A histidine midway along a helix marked the site that a nanobody was modelled to grip on an iron ABC transporter substrate-binding protein from Pseudomonas. Glutamines and hydrophobic side chains surrounded it, and a proline-bearing loop lay alongside. Every structure and outcome described here was computed, and none was measured.

Target sequence: MRNLIPALALMVAVLAGCQSGPSPQEQAEQNLWVSQVLHQIALFKTFPEEARVRNLHGIVKVAFVLDAKGNLLRQRITEHSGSPLFLAVAQQIVTDASPMPAPPSWVLENGEIEVVAPFVFVPGEDPCGLCQ

Starting nanobody, numbered sequentially along the chain: EVQLVESGGGLVQAGGSLRLSCAASGRTVSDLLTGWFRQAPGKERTFVARITPGDGSTYYADSVKGRFTISRDNAKNTVYLQMNSLKPEDTAIYYCAAASLSPSSPPKAYWGQGTQVTVSS

Predicted complex (target, then binder):
Amino acid sequence: MRNLIPALALMVAVLAGCQSGPSPQEQAEQNLWVSQVLHQIALFKTFPEEARVRNLHGIVKVAFVLDAKGNLLRQRITEHSGSPLFLAVAQQIVTDASPMPAPPSWVLENGEIEVVAPFVFVPGEDPCGLCQ
Amino acid sequence: EVQLVESGGGLVQAGGSLRLSCAASGRTVSDLLTGWFRQAPGKERTFVARITPGDGSTYYADSVKGRFTISRDNAKNTVYLQMNSLKPEDTAIYYCAAASLSPSSPPKAYWGQGTQVTVSS
Repeated sequence: MRNLIPALALMVAVLAGCQSGPSPQEQAEQNLWVSQVLHQIALFKTFPEEARVRNLHGIVKVAFVLDAKGNLLRQRITEHSGSPLFLAVAQQIVTDASPMPAPPSWVLENGEIEVVAPFVFVPGEDPCGLCQ
Repeated sequence: EVQLVESGGGLVQAGGSLRLSCAASGRTVSDLLTGWFRQAPGKERTFVARITPGDGSTYYADSVKGRFTISRDNAKNTVYLQMNSLKPEDTAIYYCAAASLSPSSPPKAYWGQGTQVTVSS
């Protein structure tokens, strides 16, 4: 089967305010910020050697909370499929990417913002330069 | 579409200095989040330093703070890692990496081929 574009398919859900949606300018600012967070996380993505040797795959969704300066406050795994070897890897990636770009002030609730990011681990399609 | 080429690695005595260069092509380096990572034999790759696009804010791993300096020369489209007070534990292959923070691009990191740094005691 021909592979498509697997390596780091991040889907980020930012919890918008429950009242009214952001202005067009605020939405653009939020989209830029989310992109910055995802691209920074991509720098830290790794693929464990044991998983590579055993040809394992997995998906891990991580919810992480940032403060107003982009520091990681806490994180948790919200969903997992495939190999459990990727659980600690996904959390370490989020930890290593901190501090992340500071969120726009208007997205914060009580000085915090929660982000949910899926980490997709597919053998042979790892975008790591070390895996060539 | 970004290409990165590292240079400047080599053998150096403990306490010495070395400067690594990362020449970028395909994109202007000031538009990229650029950084250095290293991998010692048998270990996972670890973060060393990064420089943000635009204003050039810098961040360092605790193990290198005060000894290493990341910088950017926009005219040469090059990022540098100045390594001072080198220790044997700094021995590793050093990789340059970059990411575009543009929302029009999918999240992806670009990596160089690496340059060996060996610090002898």

Each round altered the best design so far, called the template. Round 1 tried Thr52Tyr in the binder's CDR2, where threonine had no steady contact with the target. Our model estimated that the change diminished binding. The variant could not be placed reliably on the target, so no contacts explained the loss.

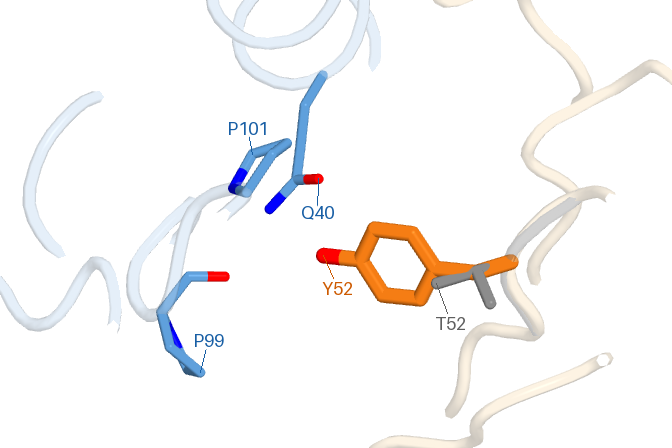
Thr52Tyr, overlaid on the template's pose near target Gln40, Pro99 and Pro101, with the old side chain gray, the new one orange and target residues blue. In every panel, a dashed line is a polar contact in that particular model; the text goes by what most predictions agree on, which may be fewer bonds.

Round 2 made Pro103Ala in CDR3, where the proline rested against target Leu32. Introduced into the template, it produced a predicted loss in binding. No dependable pose emerged, but alanine may have given up both a hydrophobic contact and the stiffness that proline lends a loop.

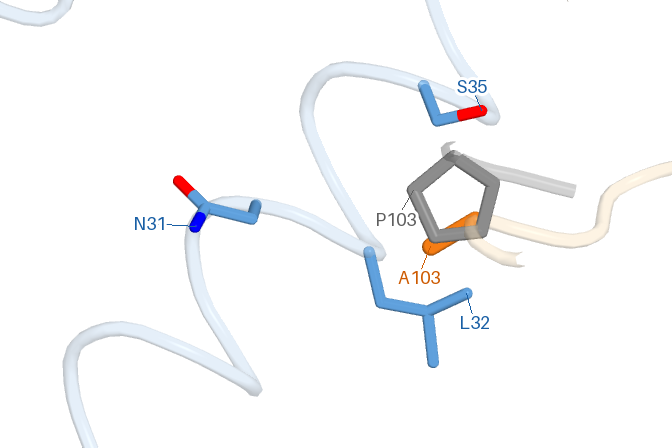
Pro103Ala beside target Asn31, Leu32 and Ser35.

In round 3, Arg50Ala replaced a CDR2 arginine that hydrogen-bonded to the backbone of target Pro99. The change was expected to weaken binding greatly. The variant's placement was uncertain, though a methyl group can neither reach as far nor donate a hydrogen bond, which probably mattered.

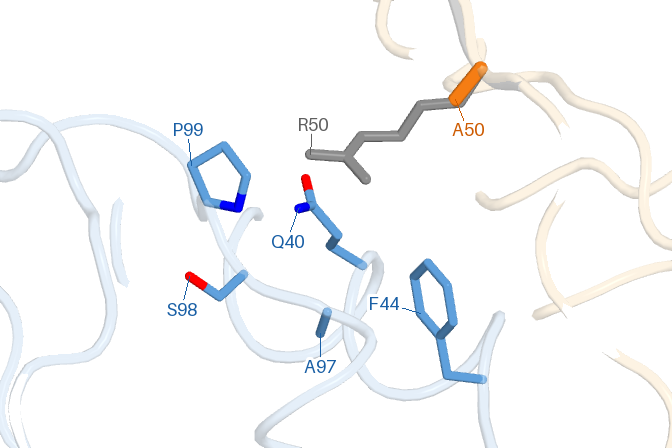
Arg50Ala, overlaid on the template's pose near target Phe44, Ser98 and Pro99.

Round 4 tested Ser102Trp at a CDR3 serine that only grazed target Ser35 and His39. This binder was predicted to hold the target far more loosely. It had no convincing pose; perhaps the loop could not accommodate an indole so close to the helix.

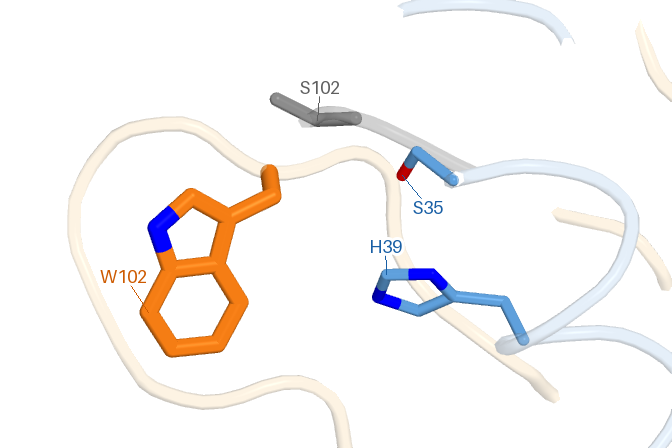
Ser102Trp, overlaid on the template's pose near target Ser35 and His39.

Round 5 introduced Ala97Leu at the base of CDR3, where alanine brushed target Leu43. One would expect this variant to bind more weakly than the template. Its contacts could not be established, but the larger side chain may have crowded a tight space.

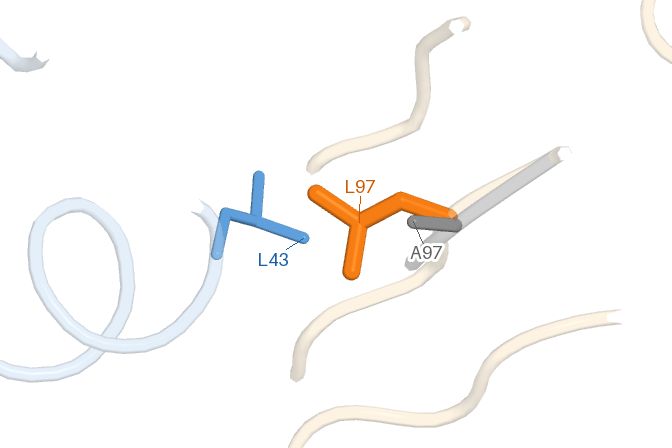
Ala97Leu, overlaid on the template's pose near target Leu43.

Round 6 combined two changes, Leu33Ile/Arg50Tyr. The CDR1 leucine lay against target Gln40 and Leu43, and the arginine bonded to the backbone of target Pro99. The modelled interface was far less stable afterward, with no trustworthy pose. Losing the long, charged donor was a plausible cause, although the two changes could not be separated.

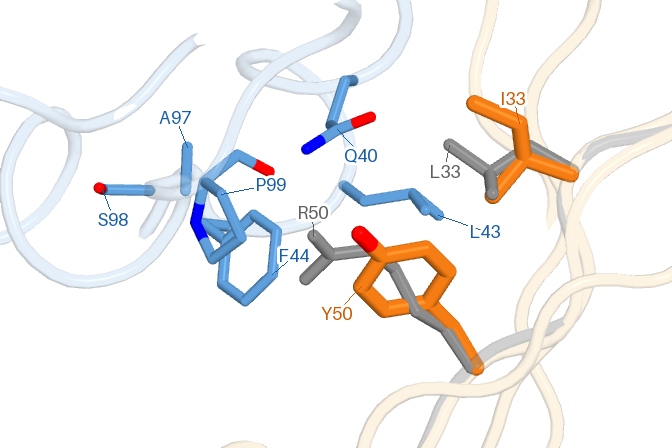
Leu33Ile/Arg50Tyr, overlaid on the template's pose near target Gln40, Leu43, Phe44 and Pro99.

In round 7, Tyr59Leu replaced a CDR2 ring that leaned on target Pro99. Our model estimated that this sharply diminished binding. The pose was unresolved, but aromatic faces pair well with proline rings, and a branched leucine may have been a poor substitute.

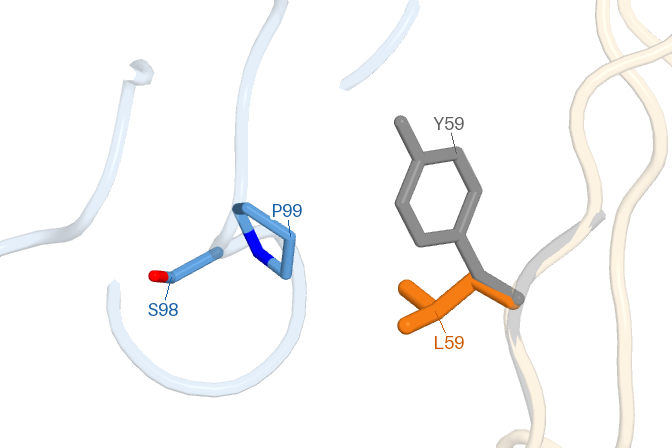
Tyr59Leu, overlaid on the template's pose near target Ser98 and Pro99.

Round 8 tried Ala99Tyr in CDR3, where alanine made only glancing contact with target His39 and Leu43. Placed in the template, it produced a large predicted loss in binding. No reliable complex was obtained, and the long, rigid ring may not have fitted against the helix.

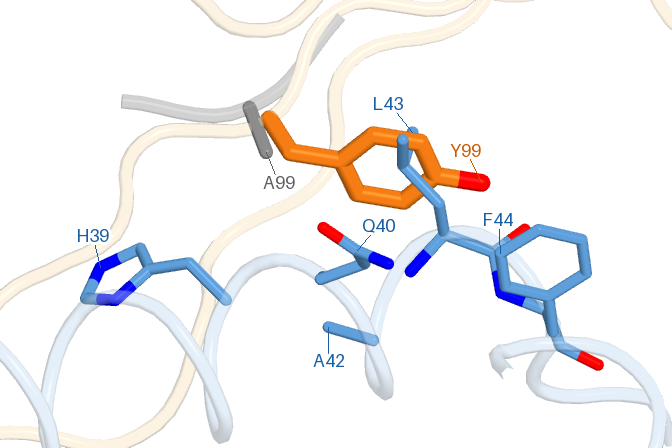
Ala99Tyr, overlaid on the template's pose near target His39, Gln40 and Leu43.

Round 9 made Ser102His, at the serine that skimmed target Ser35 and His39. The change was expected to leave binding about as it was. The new residue's backbone hydrogen-bonded to target His39, while binder Pro107 lost contact with target Leu38. These effects may have cancelled, and the starting design remained the template.

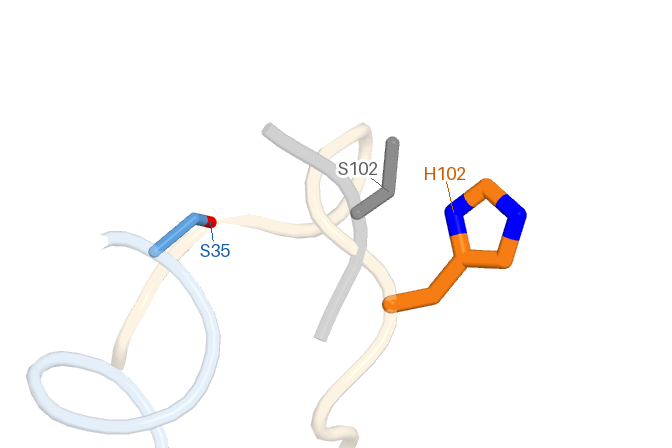
Ser102His beside target Ser35.

Round 10 tested Ser105Asp in CDR3, where the serine's backbone hydrogen-bonded to target His39. This binder was predicted to hold the target far more tightly, and it became the template. Aspartate kept the same bond, while binder Pro106 lost its backbone bond to target His39 and binder Pro107 left target Leu38. These contacts did not explain the gain; the carboxylate may have steadied the loop or suited the nearby histidine electrostatically.

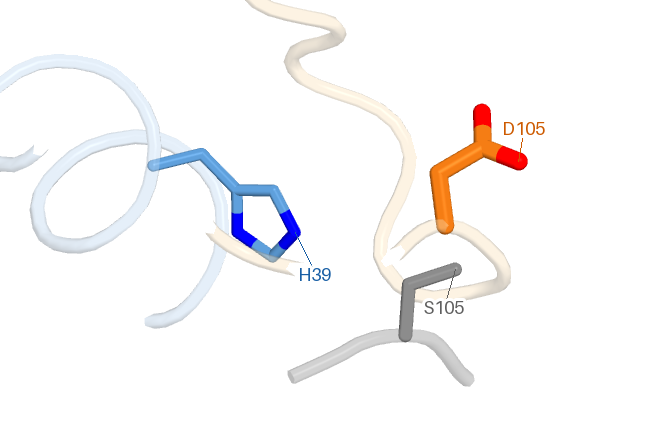
Ser105Asp beside target His39.

Round 11 introduced Arg50Lys. In this template, the arginine lay against target Phe44 and bonded to the backbone of target Pro99. One would expect the variant to bind much more weakly. The binder shifted, and lysine kept the Phe44 contact but bonded to the backbones of target Asp96 and Ser98 instead. Binder Phe47 reached target Asp96, while binder Trp111 left target Cys128. The shorter side chain may have favored a position that the rest of this binder fitted poorly.

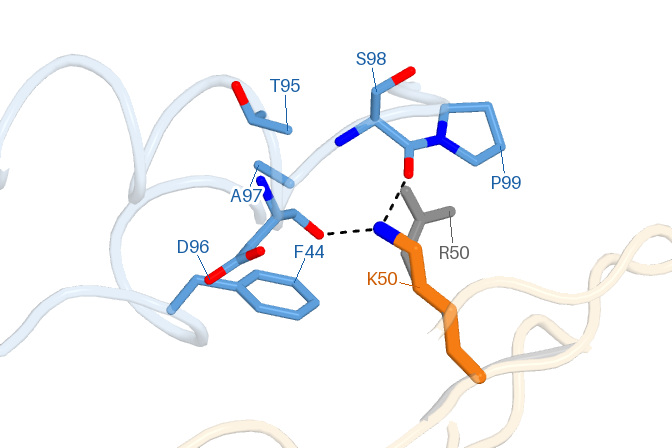
Arg50Lys near target Phe44, Asp96, Ser98 and Pro99, with the template overlaid on the new pose.

Round 12 repeated Thr52Tyr, now alongside binder Asp105, with the threonine still lacking a steady partner. The resulting interface was modelled as less stable. Yet tyrosine touched and hydrogen-bonded to target Gln40 and bonded to the backbone of target Pro99, and binder Arg50 gained a bond to the backbone of target Asp96. The contacts left the loss unexplained, showing that added bonds need not improve a prediction.

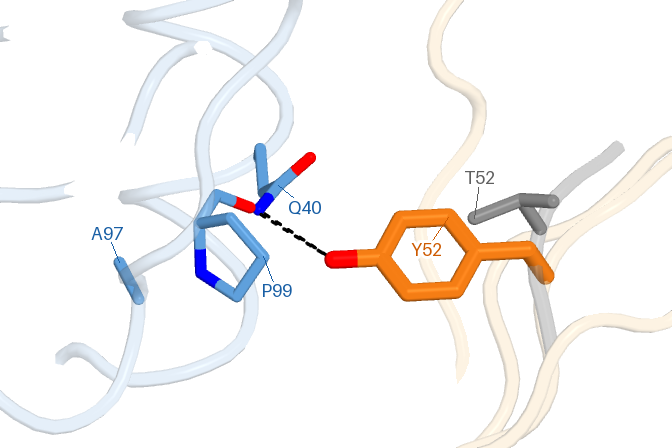
Thr52Tyr beside target Gln40, Ala97 and Pro99.

Round 13 applied Arg50Lys/Ala99Leu. The arginine touched target Phe44 and bonded to the backbone of target Pro99, while the alanine sat against target Leu43. Our model estimated that the pair boosted binding, and both changes joined the template.

In a shifted pose, lysine kept the Phe44 contact and bonded to the backbones of target Asp96, Ala97 and Ser98, while leucine covered target His39 and Gln40. In the framework, binder Glu44 met target Phe47 and formed a salt bridge with target Arg52, and the backbone of binder Arg45 bonded to target Thr46. Binder Leu33 lost target Leu43, and binder Leu101 lost target His39 and Gln40. Since lysine alone had fared badly, leucine plausibly supplied packing that the shifted pose needed, although it was not tried alone on that template.

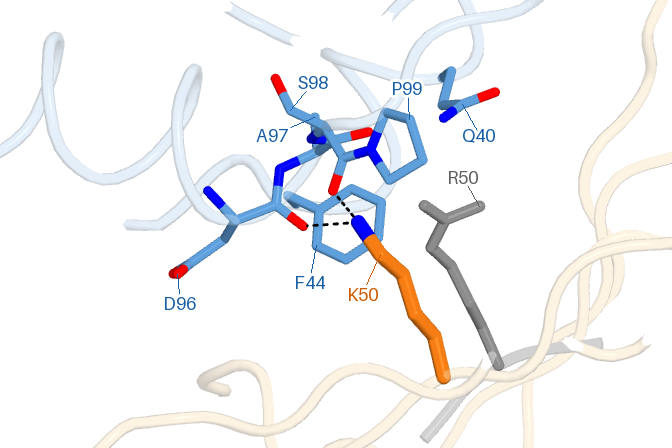
The Arg50Lys change of the pair, beside target Phe44, Asp96, Ala97 and Ser98.

Round 14 made Ser102Asn, where serine now lightly touched target Gln36. Introduced into the template, it produced a large computed loss in binding. Asparagine made the same faint contact, but the binder moved. Its Leu33 left target Gln40, its Arg45 lost the bond to target Thr46, and its Lys50 lost the bond to target Ala97. Binder Thr52 and Leu101 reached target Pro99, and binder Glu44 bonded to the backbone of target Phe47, apparently without compensating. The effect may have been indirect, through loop shape.

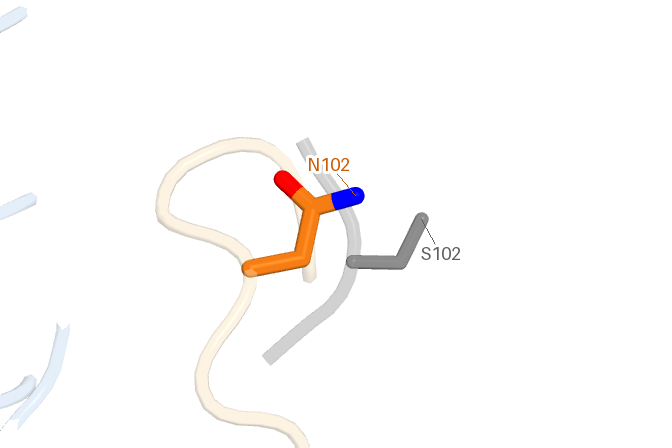
Ser102Asn, with the template overlaid on the new pose and no target residue close enough to draw.

In round 15, Leu99Val shortened the CDR3 side chain lying across target His39 and Gln40. It was expected to weaken binding substantially. Valine touched target Leu43 instead, and the same three contacts disappeared as in round 14. Binder Thr52 and Leu101 again met target Pro99, and the backbone of binder Asp105 bonded to target Gln36. Valine probably lacked the reach to brace the binder as leucine had.

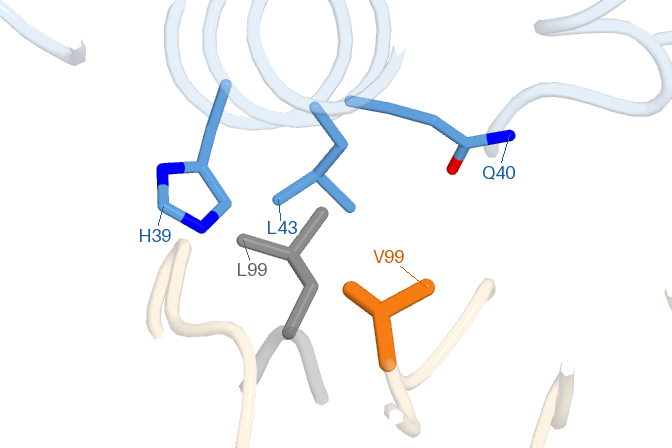
Leu99Val beside target His39, Gln40 and Leu43.

Round 16 returned to Thr52Tyr, with the threonine now just brushing target Pro99. One would expect this variant to bind more tightly than the template, and it was carried forward. Tyrosine hydrogen-bonded to target Gln40 and the backbone of target Pro99, and also rested on that proline. Binder Glu44 traded target Phe47 and Arg52 for Pro48 and the backbone of Glu49, and binder Lys50 lost its bond to target Ala97. Because this change had twice been unfavorable, the pose adopted after Arg50Lys/Ala99Leu probably let the ring bridge helix and loop more comfortably.

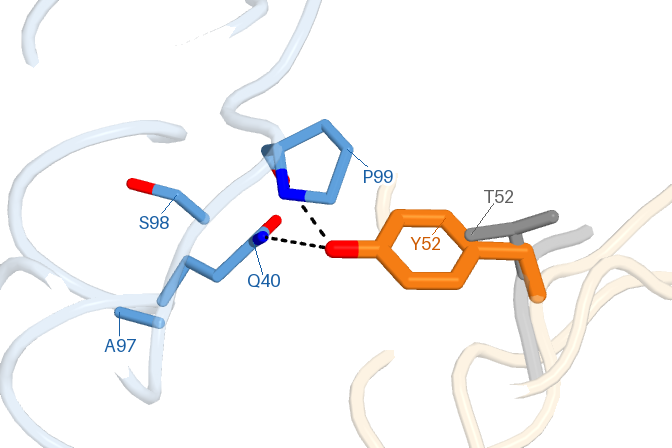
Thr52Tyr beside target Gln40, Ser98 and Pro99.

Round 17 tested Lys50Leu, at the lysine that touched target Phe44 and bonded to the backbones of target Asp96 and Ser98. The predicted interface was far less stable. No credible pose was found, consistent with leucine offering hydrophobic surface but no side-chain donor for backbone carbonyls.

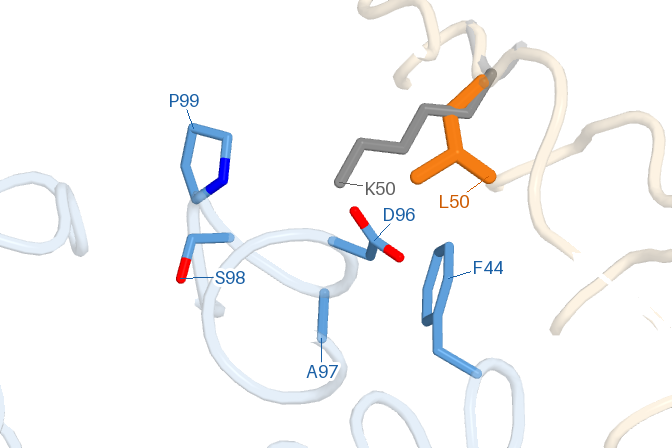
Lys50Leu, overlaid on the template's pose near target Phe44, Asp96 and Ser98.

Round 18 made Lys50Arg, restoring the original residue where lysine engaged target Phe44, Asp96 and Ser98. Our model estimated that this greatly diminished binding. Arginine kept those contacts, and the backbone of binder Pro107 gained a bond to target His39. However, binder Glu44 lost target Pro48 and Glu49, and binder Phe47 lost target Asp96. The bulkier guanidinium may have unsettled the framework's fit in this arrangement.

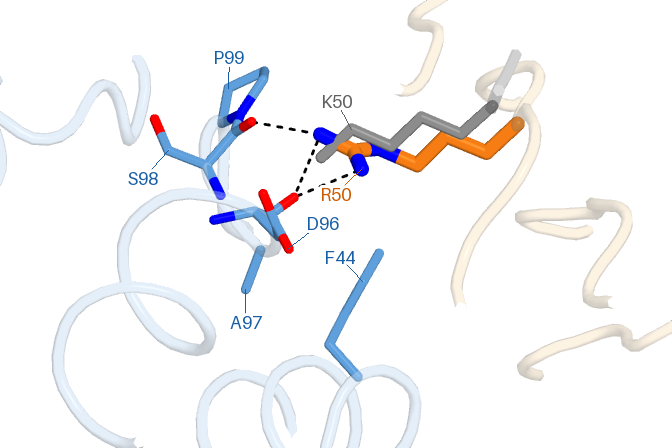
Lys50Arg beside target Phe44, Asp96 and Ser98.

The best design was therefore that of round 16, Arg50Lys/Thr52Tyr/Ala99Leu/Ser105Asp. It was predicted to bind far better than the start, with a confidently modelled interface.

Final sequence: EVQLVESGGGLVQAGGSLRLSCAASGRTVSDLLTGWFRQAPGKERTFVAKIYPGDGSTYYADSVKGRFTISRDNAKNTVYLQMNSLKPEDTAIYYCAALSLSPSDPPKAYWGQGTQVTVSS

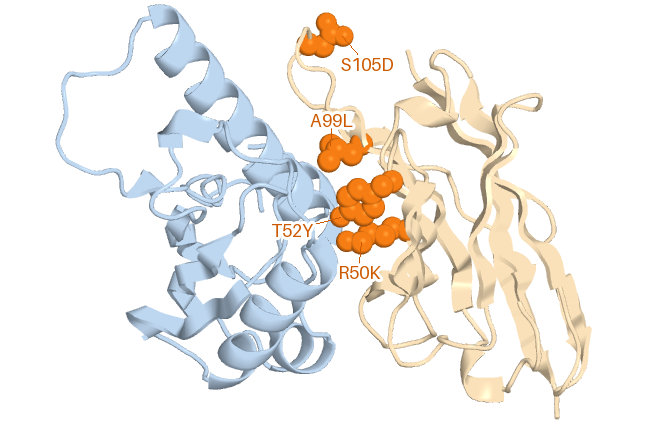
The final complex, with the target pale blue, the binder pale orange and side chains that differ from the start as orange spheres.

Against this target, the predictions favored a binder that held the helix and the neighboring loop together. On the loop side, binder position 50 needed a long, positively charged donor for the target backbone, with lysine preferred once leucine at binder position 99 covered target His39 and Gln40. Binder Tyr59 supplied a ring against target Pro99, and binder Tyr52 linked that proline to target Gln40, helping only after the lysine and leucine were present. Aspartate was strongly favored over serine at binder position 105. Framework Phe37, Phe47 and Trp111, never varied, covered the hydrophobic patch at target Leu43 and Phe44.

On the binder, the predictions disfavored uncharged residues at 50, leucine at 59 or 97, valine or tyrosine at 99, tryptophan or asparagine at 102, and alanine in place of Pro103. They also favored retrying a rejected change once its neighbors or the pose had changed.